Designing a minibinder against a metallo-beta-lactamase domain protein

Our target is a metallo-beta-lactamase domain-containing protein from Acidobacteriota: MHAADGAARHGVEHVIEGEAEQRSGDDLTLIPTPGHTRGHMVLLYRDKFLFTGDHLAWSPSKQKLIAFRDVNWYSWPEQTRSMIKLLRHRFEWVLPGHGRIHSDSAEAMHAHLARCVESMKKTP

We start from this 66-residue binder: QNFGFFFFDESMSPKDLKKMVKLALKVIKAQTGNPEAIEAAREVLRLIEENAKDDKDLRRFIKALQ

Backbone model:
């Protein structure tokens, strides 16, 4: 036969599947973030774009990431734990359903998130 | 058919898929001046739609909100 060097890659050659490779299953991560509601989830796309719904947003006036305590419908302690869970993920963008978006380097965003977590821990 | 583009935790319910759609659509609706955020949200919607093409309720949900 032949040396199957990249034969699997040649097996999909008929179509330019470069986009398909970039669209691997690693592109989307759905992360449960109970807190604002019991079933709240956020969505991470390509370890870059975090769609945060009502869990997290940017405050232009305060120049920091915030969570909306006044409209927490379920559990603030759970939302705090959910926020801590996000520290293990990398992203450059926060794309909320309410409030403003923000982008920064992944390192800066992690620092913003860590500060948000510490603030939430101090608010009973 | 392109499968394996979604690696969701274990199994995804139809309700979880609708939550993902809503997350992306809220960005498109809210972010008129941010083309990179809008493009990311549209890519997410395409991925969801491709992996749920046999889910008529979800596809109607997405179309109704576009």
């Amino acid at each position: 036969m032949h040396a199957a060097d990249g034969a699997a890659r040649h097996g999909v050659e008929h179509v330019i599947e470069g986009e398909a490779e970039q669209r691997s299953g690693d592109d989307l991560t759905l992360i449960p973030t109970p807190g604002h509601t019991r079933g709240h989830m956020v969505l991470l796309y390509r370890d870059k774009f975090l769609f945060t719904g009502d869990h997290l947003a940017w405050s232009p006036s305060k120049q920091k990431l915030i969570a909306f305590r006044d409209v927490n419908w379920y559990s603030w302690p759970e939302q705090t734990r959910s926020m801590i869970k996000l520290l293990r993920h990398r992203f450059e963008w926060v794309l909320p359903g309410h409030g403003r978006i923000h982008s920064d380097s992944a390192e800066a965003m992690h620092a913003h998130l860590a500060r948000c977590v510490e603030s939430m821990k101090k608010t009973p | 058919q392109n499968f394996g583009f979604f690696f969701f935790d274990e199994s995804m319910s139809p309700k979880d898929l609708k939550k993902m759609v809503k997350l992306a659509l809220k960005v498109i609706k809210a972010q008129t001046g941010n083309p990179e955020a809008i493009e990311a949200a549209r890519e997410v919607l395409r991925l969801i739609e491709e992996n749920a093409k046999d889910d008529k309720d979800l596809r109607r949900f997405i179309k109704a909100l576009q």

The site is a largely hydrophobic surface of strands and loops. The binder's first helix lies against the target's L30, M41, L43, F51 and L95, and its second against L28, Y45, F49 and W93. The loop between them reaches the target's I101. All the structures and binding outcomes we discuss are computed, not measured. Mutations are always in the binder, and each design is compared with its parent, the best design so far.

Predicted affinity after F8L+D16E+Q31N is essentially unchanged. The pose shifts, but L8, E16 and N31 inherit the old contacts with the target's L28, M41 and I101. Each keeps its predecessor's general character, which may be enough. We keep the parent.

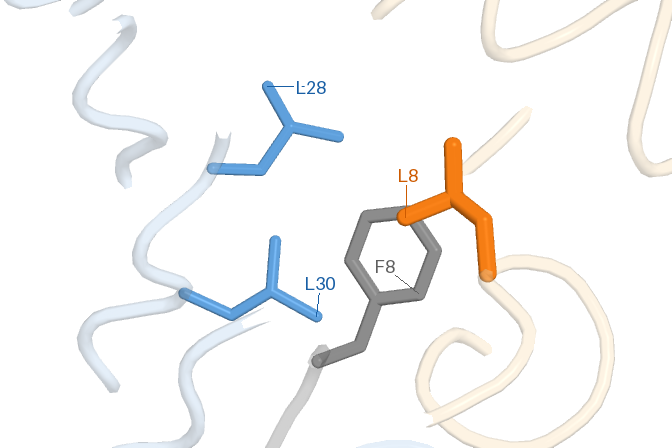
F8L beside the target's L28 and L30, with the old binder laid onto the new pose; the old side chain is gray, the new one orange and the target's residues blue. Only one of the repeated predictions is pictured each time, with dashes for its possible hydrogen bonds; some don't hold up in repeat predictions, and the text doesn't count them.

The short version for F6Y+F8L: no predicted change. As the pose shifts, position 6 loses its faint contact with the target's L28, and position 8 leaves L28 to graze L30. These loop contacts appear dispensable.

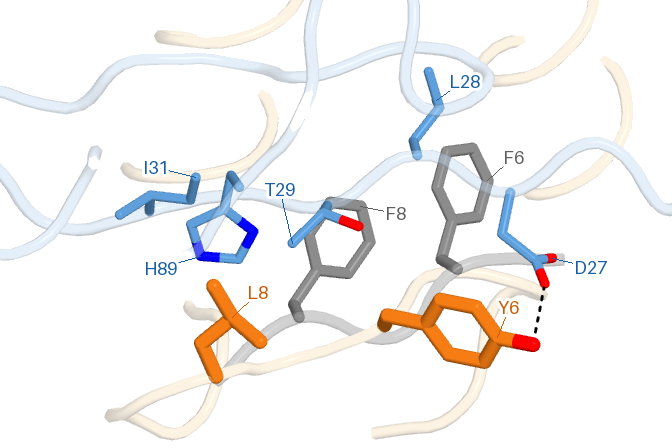
F6Y+F8L near the target's D27, L28 and T29, with the old binder overlaid on the new pose.

With F5K+Q31Y+L47M, we get a far looser predicted binder, which the model cannot place reliably. In the parent, F5 has no lasting contact, Q31 meets the target's I101, and L47 rests on its L28 and Y45. We cannot separate their effects, and the parent stays.

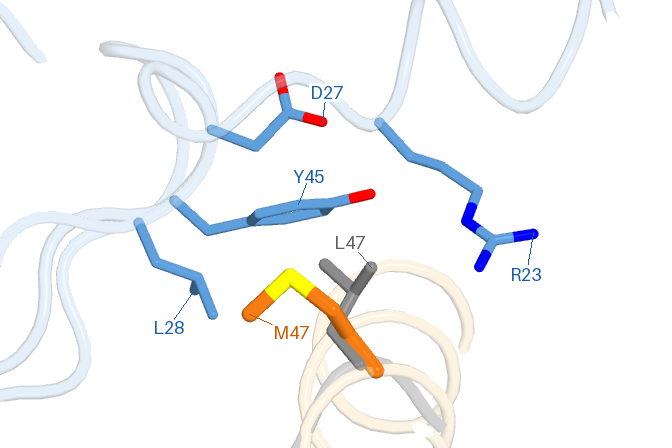
L47M laid onto the parent's pose, by the target's L28 and Y45.

Here's the takeaway for M20L+K26E: predicted binding holds steady. In a shifted pose, L20 keeps the target's L30 and L43 and adds M41, while the binder's V44 picks up L43. E26 still lies against the target's G97 despite the reversed charge. Both substitutions seem tolerated, but neither is kept.

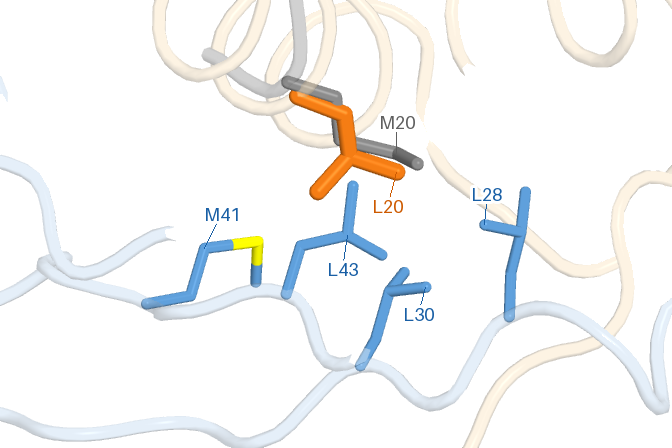
M20L among the target's L28, L30, M41 and L43.

The expected effect of F8M+K26Q is that binding gets stronger. M8 gives up phenylalanine's contact with the target's L28, and Q26 sits against G97 just as lysine did. The contacts don't explain the gain, and we cannot credit either mutation alone. This design becomes the parent.

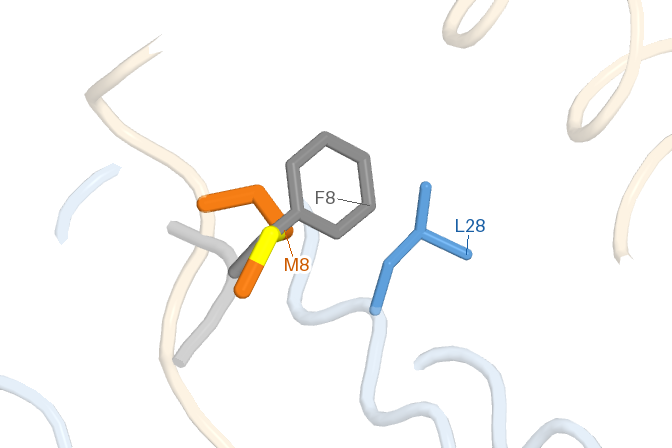
F8M and the target's L28, with the old binder laid onto the new pose.

Modelled affinity after K19F+V44F is sharply reduced, and no convincing pose emerges. The parent's K19 hydrogen-bonds to the backbone of the target's G39 and leans on M41, while V44 nestles among the target's L28, Y45 and F51. Phenylalanine cannot make that hydrogen bond and may be too big at 44. Either could matter.

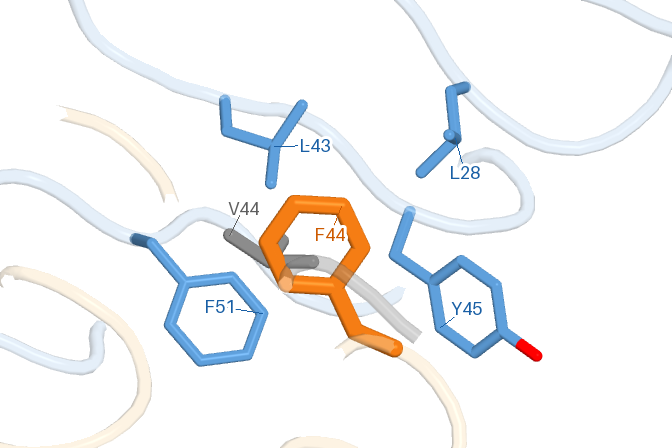
V44F among the target's L28, L43, Y45 and F51.

In short, Q26M+E36D+L47M gives much worse predicted binding. M26 and D36 keep their contacts with the target's G97 and W93, and M47 keeps L28 and Y45 but loses D26. The binder's M12 and D16 even gain contacts, with the target's L30 and M41. Such modest changes hardly explain the drop, though L47M has now appeared in two poor designs.

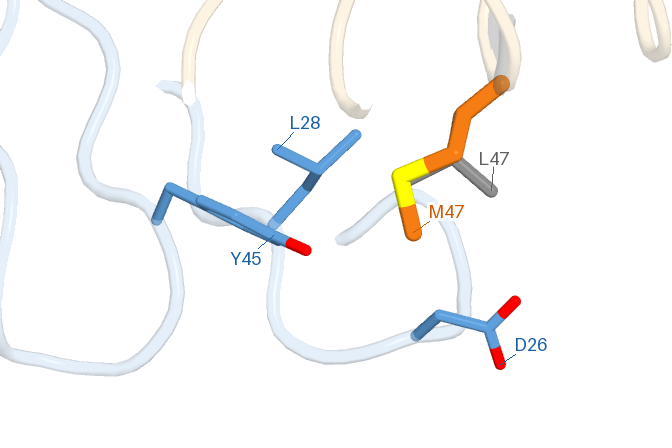
L47M by the target's D26, L28 and Y45, with the old binder overlaid on the new pose.

Next is D9L+S11G, predicted to bind about as tightly as the parent. Neither loop position holds on to the target before or after, which probably explains the indifference. The pose shifts and the binder's F7 meets the target's L28, without evident benefit.

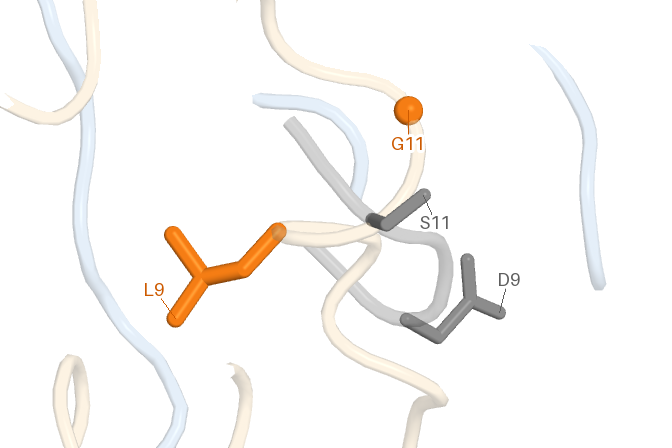
D9L+S11G, with the old binder laid onto the new pose and no target residue close enough to draw.

The takeaway for M12F+K15R+D16K: predicted binding improves. M12 had no stable contact, whereas F12 lies against the target's Q22, S24 and L30. K16 keeps aspartate's contact with L30, adds M41 and hydrogen-bonds to Q22. R15 only brushes M41, where K15 had no lasting partner. The pose shifts, and the binder's E43 loses a salt bridge to the target's R46.

A broad ring and a long side chain with a polar tip plausibly suit this mix of greasy and polar residues, although no mutation is tested alone. We carry all three forward in the new parent.

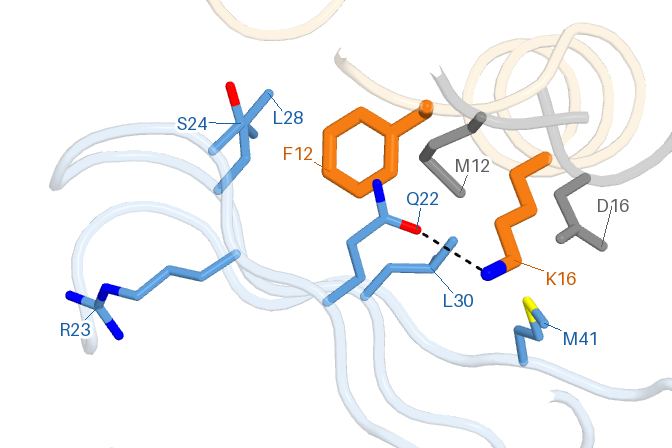
D16K and M12F against the target's Q22, S24, L30 and M41.

The modelled effect of A30Q+Q31Y is that binding gets neither stronger nor weaker. A30 only grazed the target's G97, and Q30 hydrogen-bonds to its backbone. Y31 keeps glutamine's I101 contact and its hydrogen bond to the G99 backbone, and adds one to the P96 backbone. Perhaps these bonds merely replace bonds to water. The parent stays.

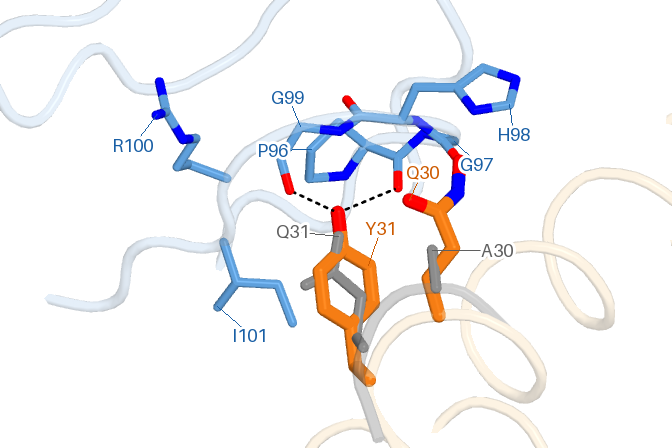
Q31Y and A30Q along the target's P96 to I101.

Predicted affinity after V27I+A40K+E43F is greatly reduced, with no dependable pose. In the parent, V27 meets the target's F51 and L95, A40 meets F49, and E43 meets Y45. All three replacements are bulkier, so crowding against this aromatic surface is a reasonable guess.

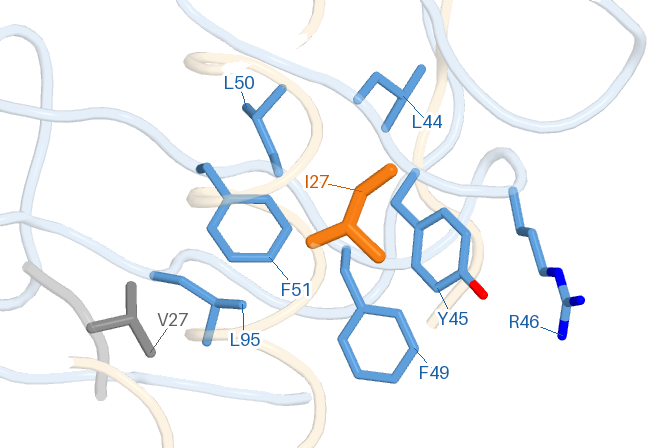
V27I laid onto the parent's pose, near the target's F49, F51 and L95.

The short version for E10D+Q31I: far worse predicted binding, and the model cannot settle on a pose. E10 only skimmed the target's Q22, while Q31 touched I101 and hydrogen-bonded to the G99 backbone. Isoleucine lacks the polar tip of asparagine and tyrosine, both tolerated here, and its branching may fit the loop poorly. Still, E10D could contribute.

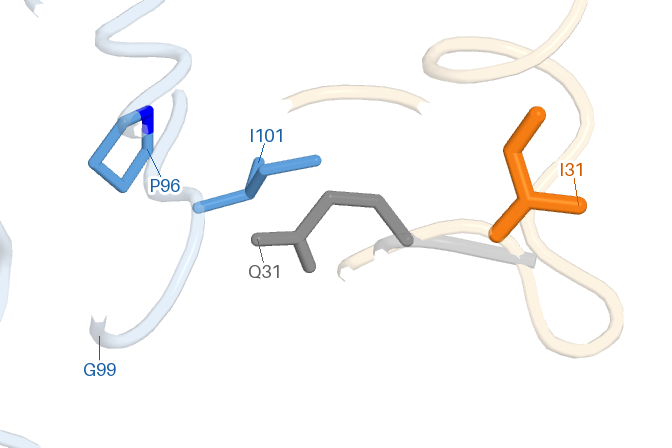
Q31I laid onto the parent's pose, beside the target's P96, G99 and I101.

With Q31Y+T32P, the binder is predicted to be about as tight as the parent. Y31 again keeps the target's G99 and I101 and adds a hydrogen bond to the P96 backbone, this time resting against P96 too. Position 32 stays out of steady contact. Tyrosine seems to fit without helping, and we don't keep it.

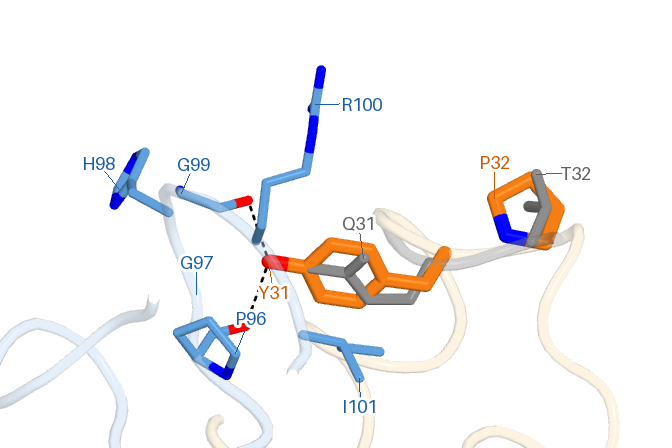
Q31Y+T32P by the target's P96 to I101.

Here's the takeaway for N2F+F12Y+A40W: predicted binding deteriorates badly, leaving no trustworthy pose. N2 had no regular partner. Y12 adds a hydroxyl to the ring that met the target's Q22, S24 and L30, and W40 puts a very large side chain where alanine met F49. That is the likelier clash, but it remains an inference.

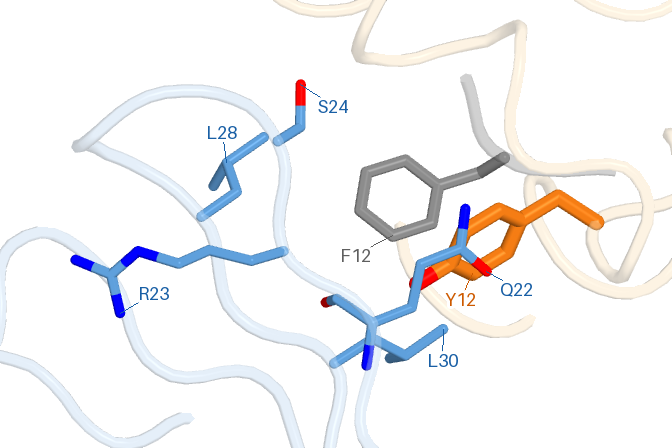
F12Y laid onto the parent's pose, near the target's Q22, S24 and L30.

The expected effect of V27E+Q31E+E43A is that binding gets weaker. The binder takes a different pose, with E27 leaving the target's F51 and L95 for I101. E31 keeps I101 but loses the hydrogen bond to G99, and A43 still touches Y45. Glutamate plausibly suits neither a hydrophobic patch nor a backbone carbonyl, to which it cannot normally donate a hydrogen bond.

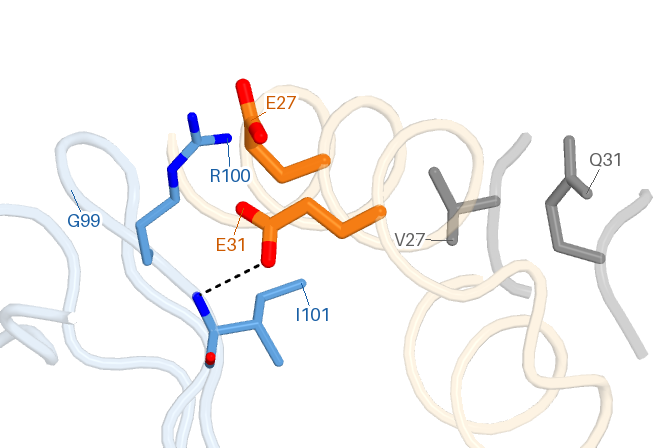
Q31E and V27E by the target's G99, R100 and I101, with the old binder overlaid on the new pose.

Modelled affinity after F5Y+A40Y is steeply reduced, and the binder cannot be placed with any certainty. F5 had no consistent contact, whereas A40 sat against the target's F49. That points toward overcrowding at 40, though a role for position 5 isn't excluded.

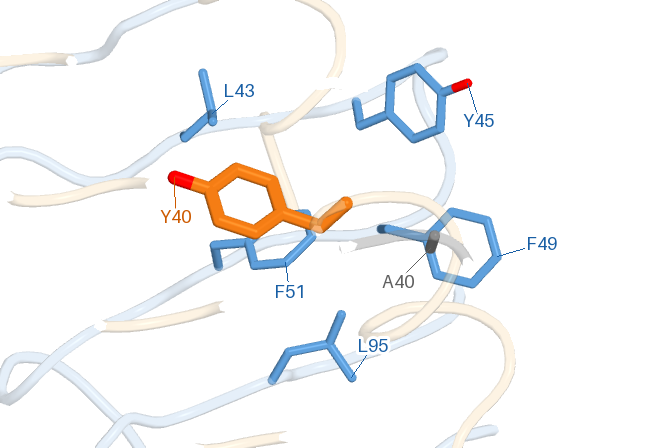
A40Y laid onto the parent's pose, among the target's Y45, F49 and F51.

In short, A24G+E43D gives worse predicted binding. The pose changes, and G24 loses alanine's light touch on the target's F51. D43 stays against the target's Y45 and even gains a hydrogen bond to it. Glycine and aspartate both favor helices less than the residues they replace, which may outweigh that bond.

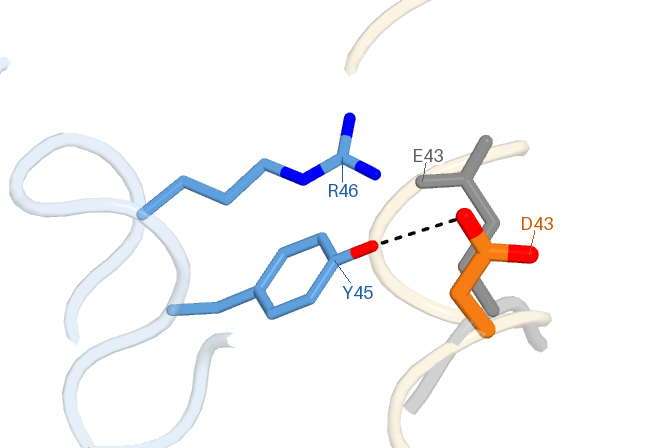
E43D beside the target's Y45 and R46.

Next is V27H+E36M+A40L, a far looser predicted binder with no credible pose. H27 brings a polar ring to where valine met the target's F51 and L95. M36 removes the charge beside its F49 and W93, and L40 adds bulk against F49. Even a hydrophobic replacement for A40 comes with a loss, suggesting that space is the constraint.

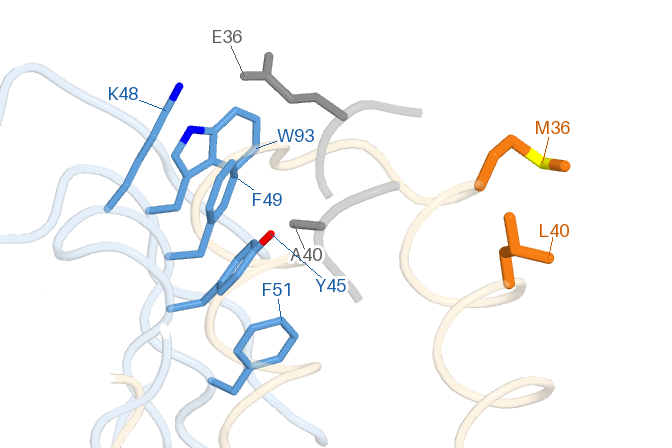
E36M and A40L laid onto the parent's pose, near the target's K48, F49 and W93.

The takeaway for F5K+Q31Y+L47M, now on the current parent: predicted binding again deteriorates severely, without a reliable pose. F5 has no firm contact, Q31 engages the target's G99 and I101, and L47 lies against its D27, L28 and Y45. Since Q31Y is tolerated elsewhere, suspicion falls on F5K and especially L47M, whose flexible chain may fit less snugly than leucine.

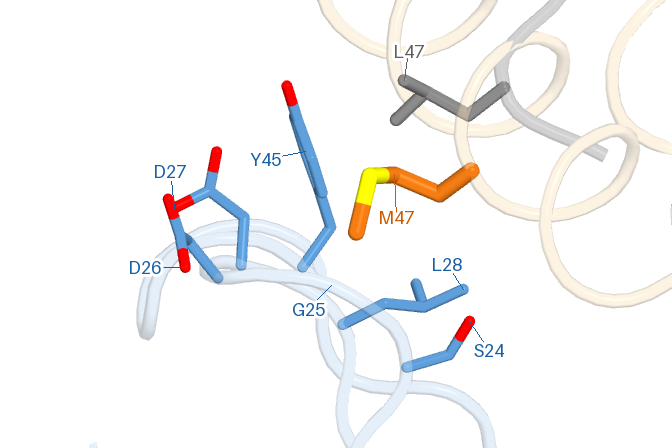
L47M by the target's D27, L28 and Y45.

The best design overall is therefore the one carrying F8M+M12F+K15R+D16K+K26Q. It is predicted to bind better than the start, with a confidently modelled interface: QNFGFFFMDESFSPRKLKKMVKLALQVIKAQTGNPEAIEAAREVLRLIEENAKDDKDLRRFIKALQ

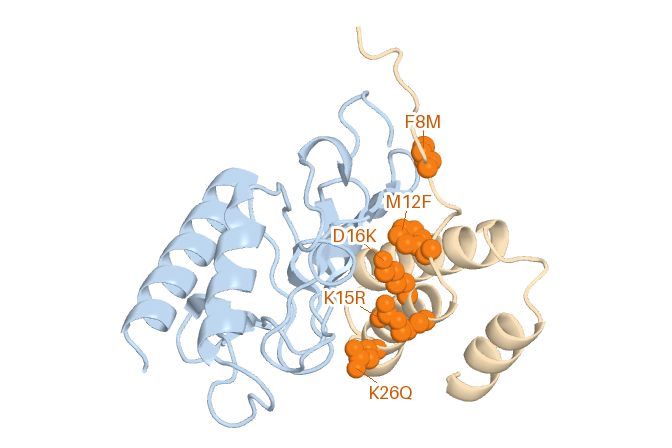
The whole final complex, with the target pale blue, the binder pale orange and side chains that differ from the start as orange spheres.

So what does this target want? The predictions favor a closely fitted hydrophobic center: the binder's M20 (or leucine), L23 and V27 against the target's L30, L43, F51 and L95, and its A40, A41, V44 and L47 against the target's L28, Y45, F49 and F51. At one edge they favor phenylalanine at 12 and lysine at 16, both reaching the target's Q22 and L30, with the binder's K19 hydrogen-bonded to the G39 backbone. At the other edge, position 31 accepts glutamine, asparagine or tyrosine beside the target's I101, all neutral hydrogen-bond donors. Methionine at 8 and glutamine at 26 are favored as a pair, for reasons the contacts leave open.

The predictions argue against enlarging A40 or V44, replacing V27 or E43, putting methionine at 47, and putting glycine at 24 in the first helix. Those mutations always come in combination, so each warning is provisional. And extra hydrogen bonds alone are no guarantee of better predicted binding.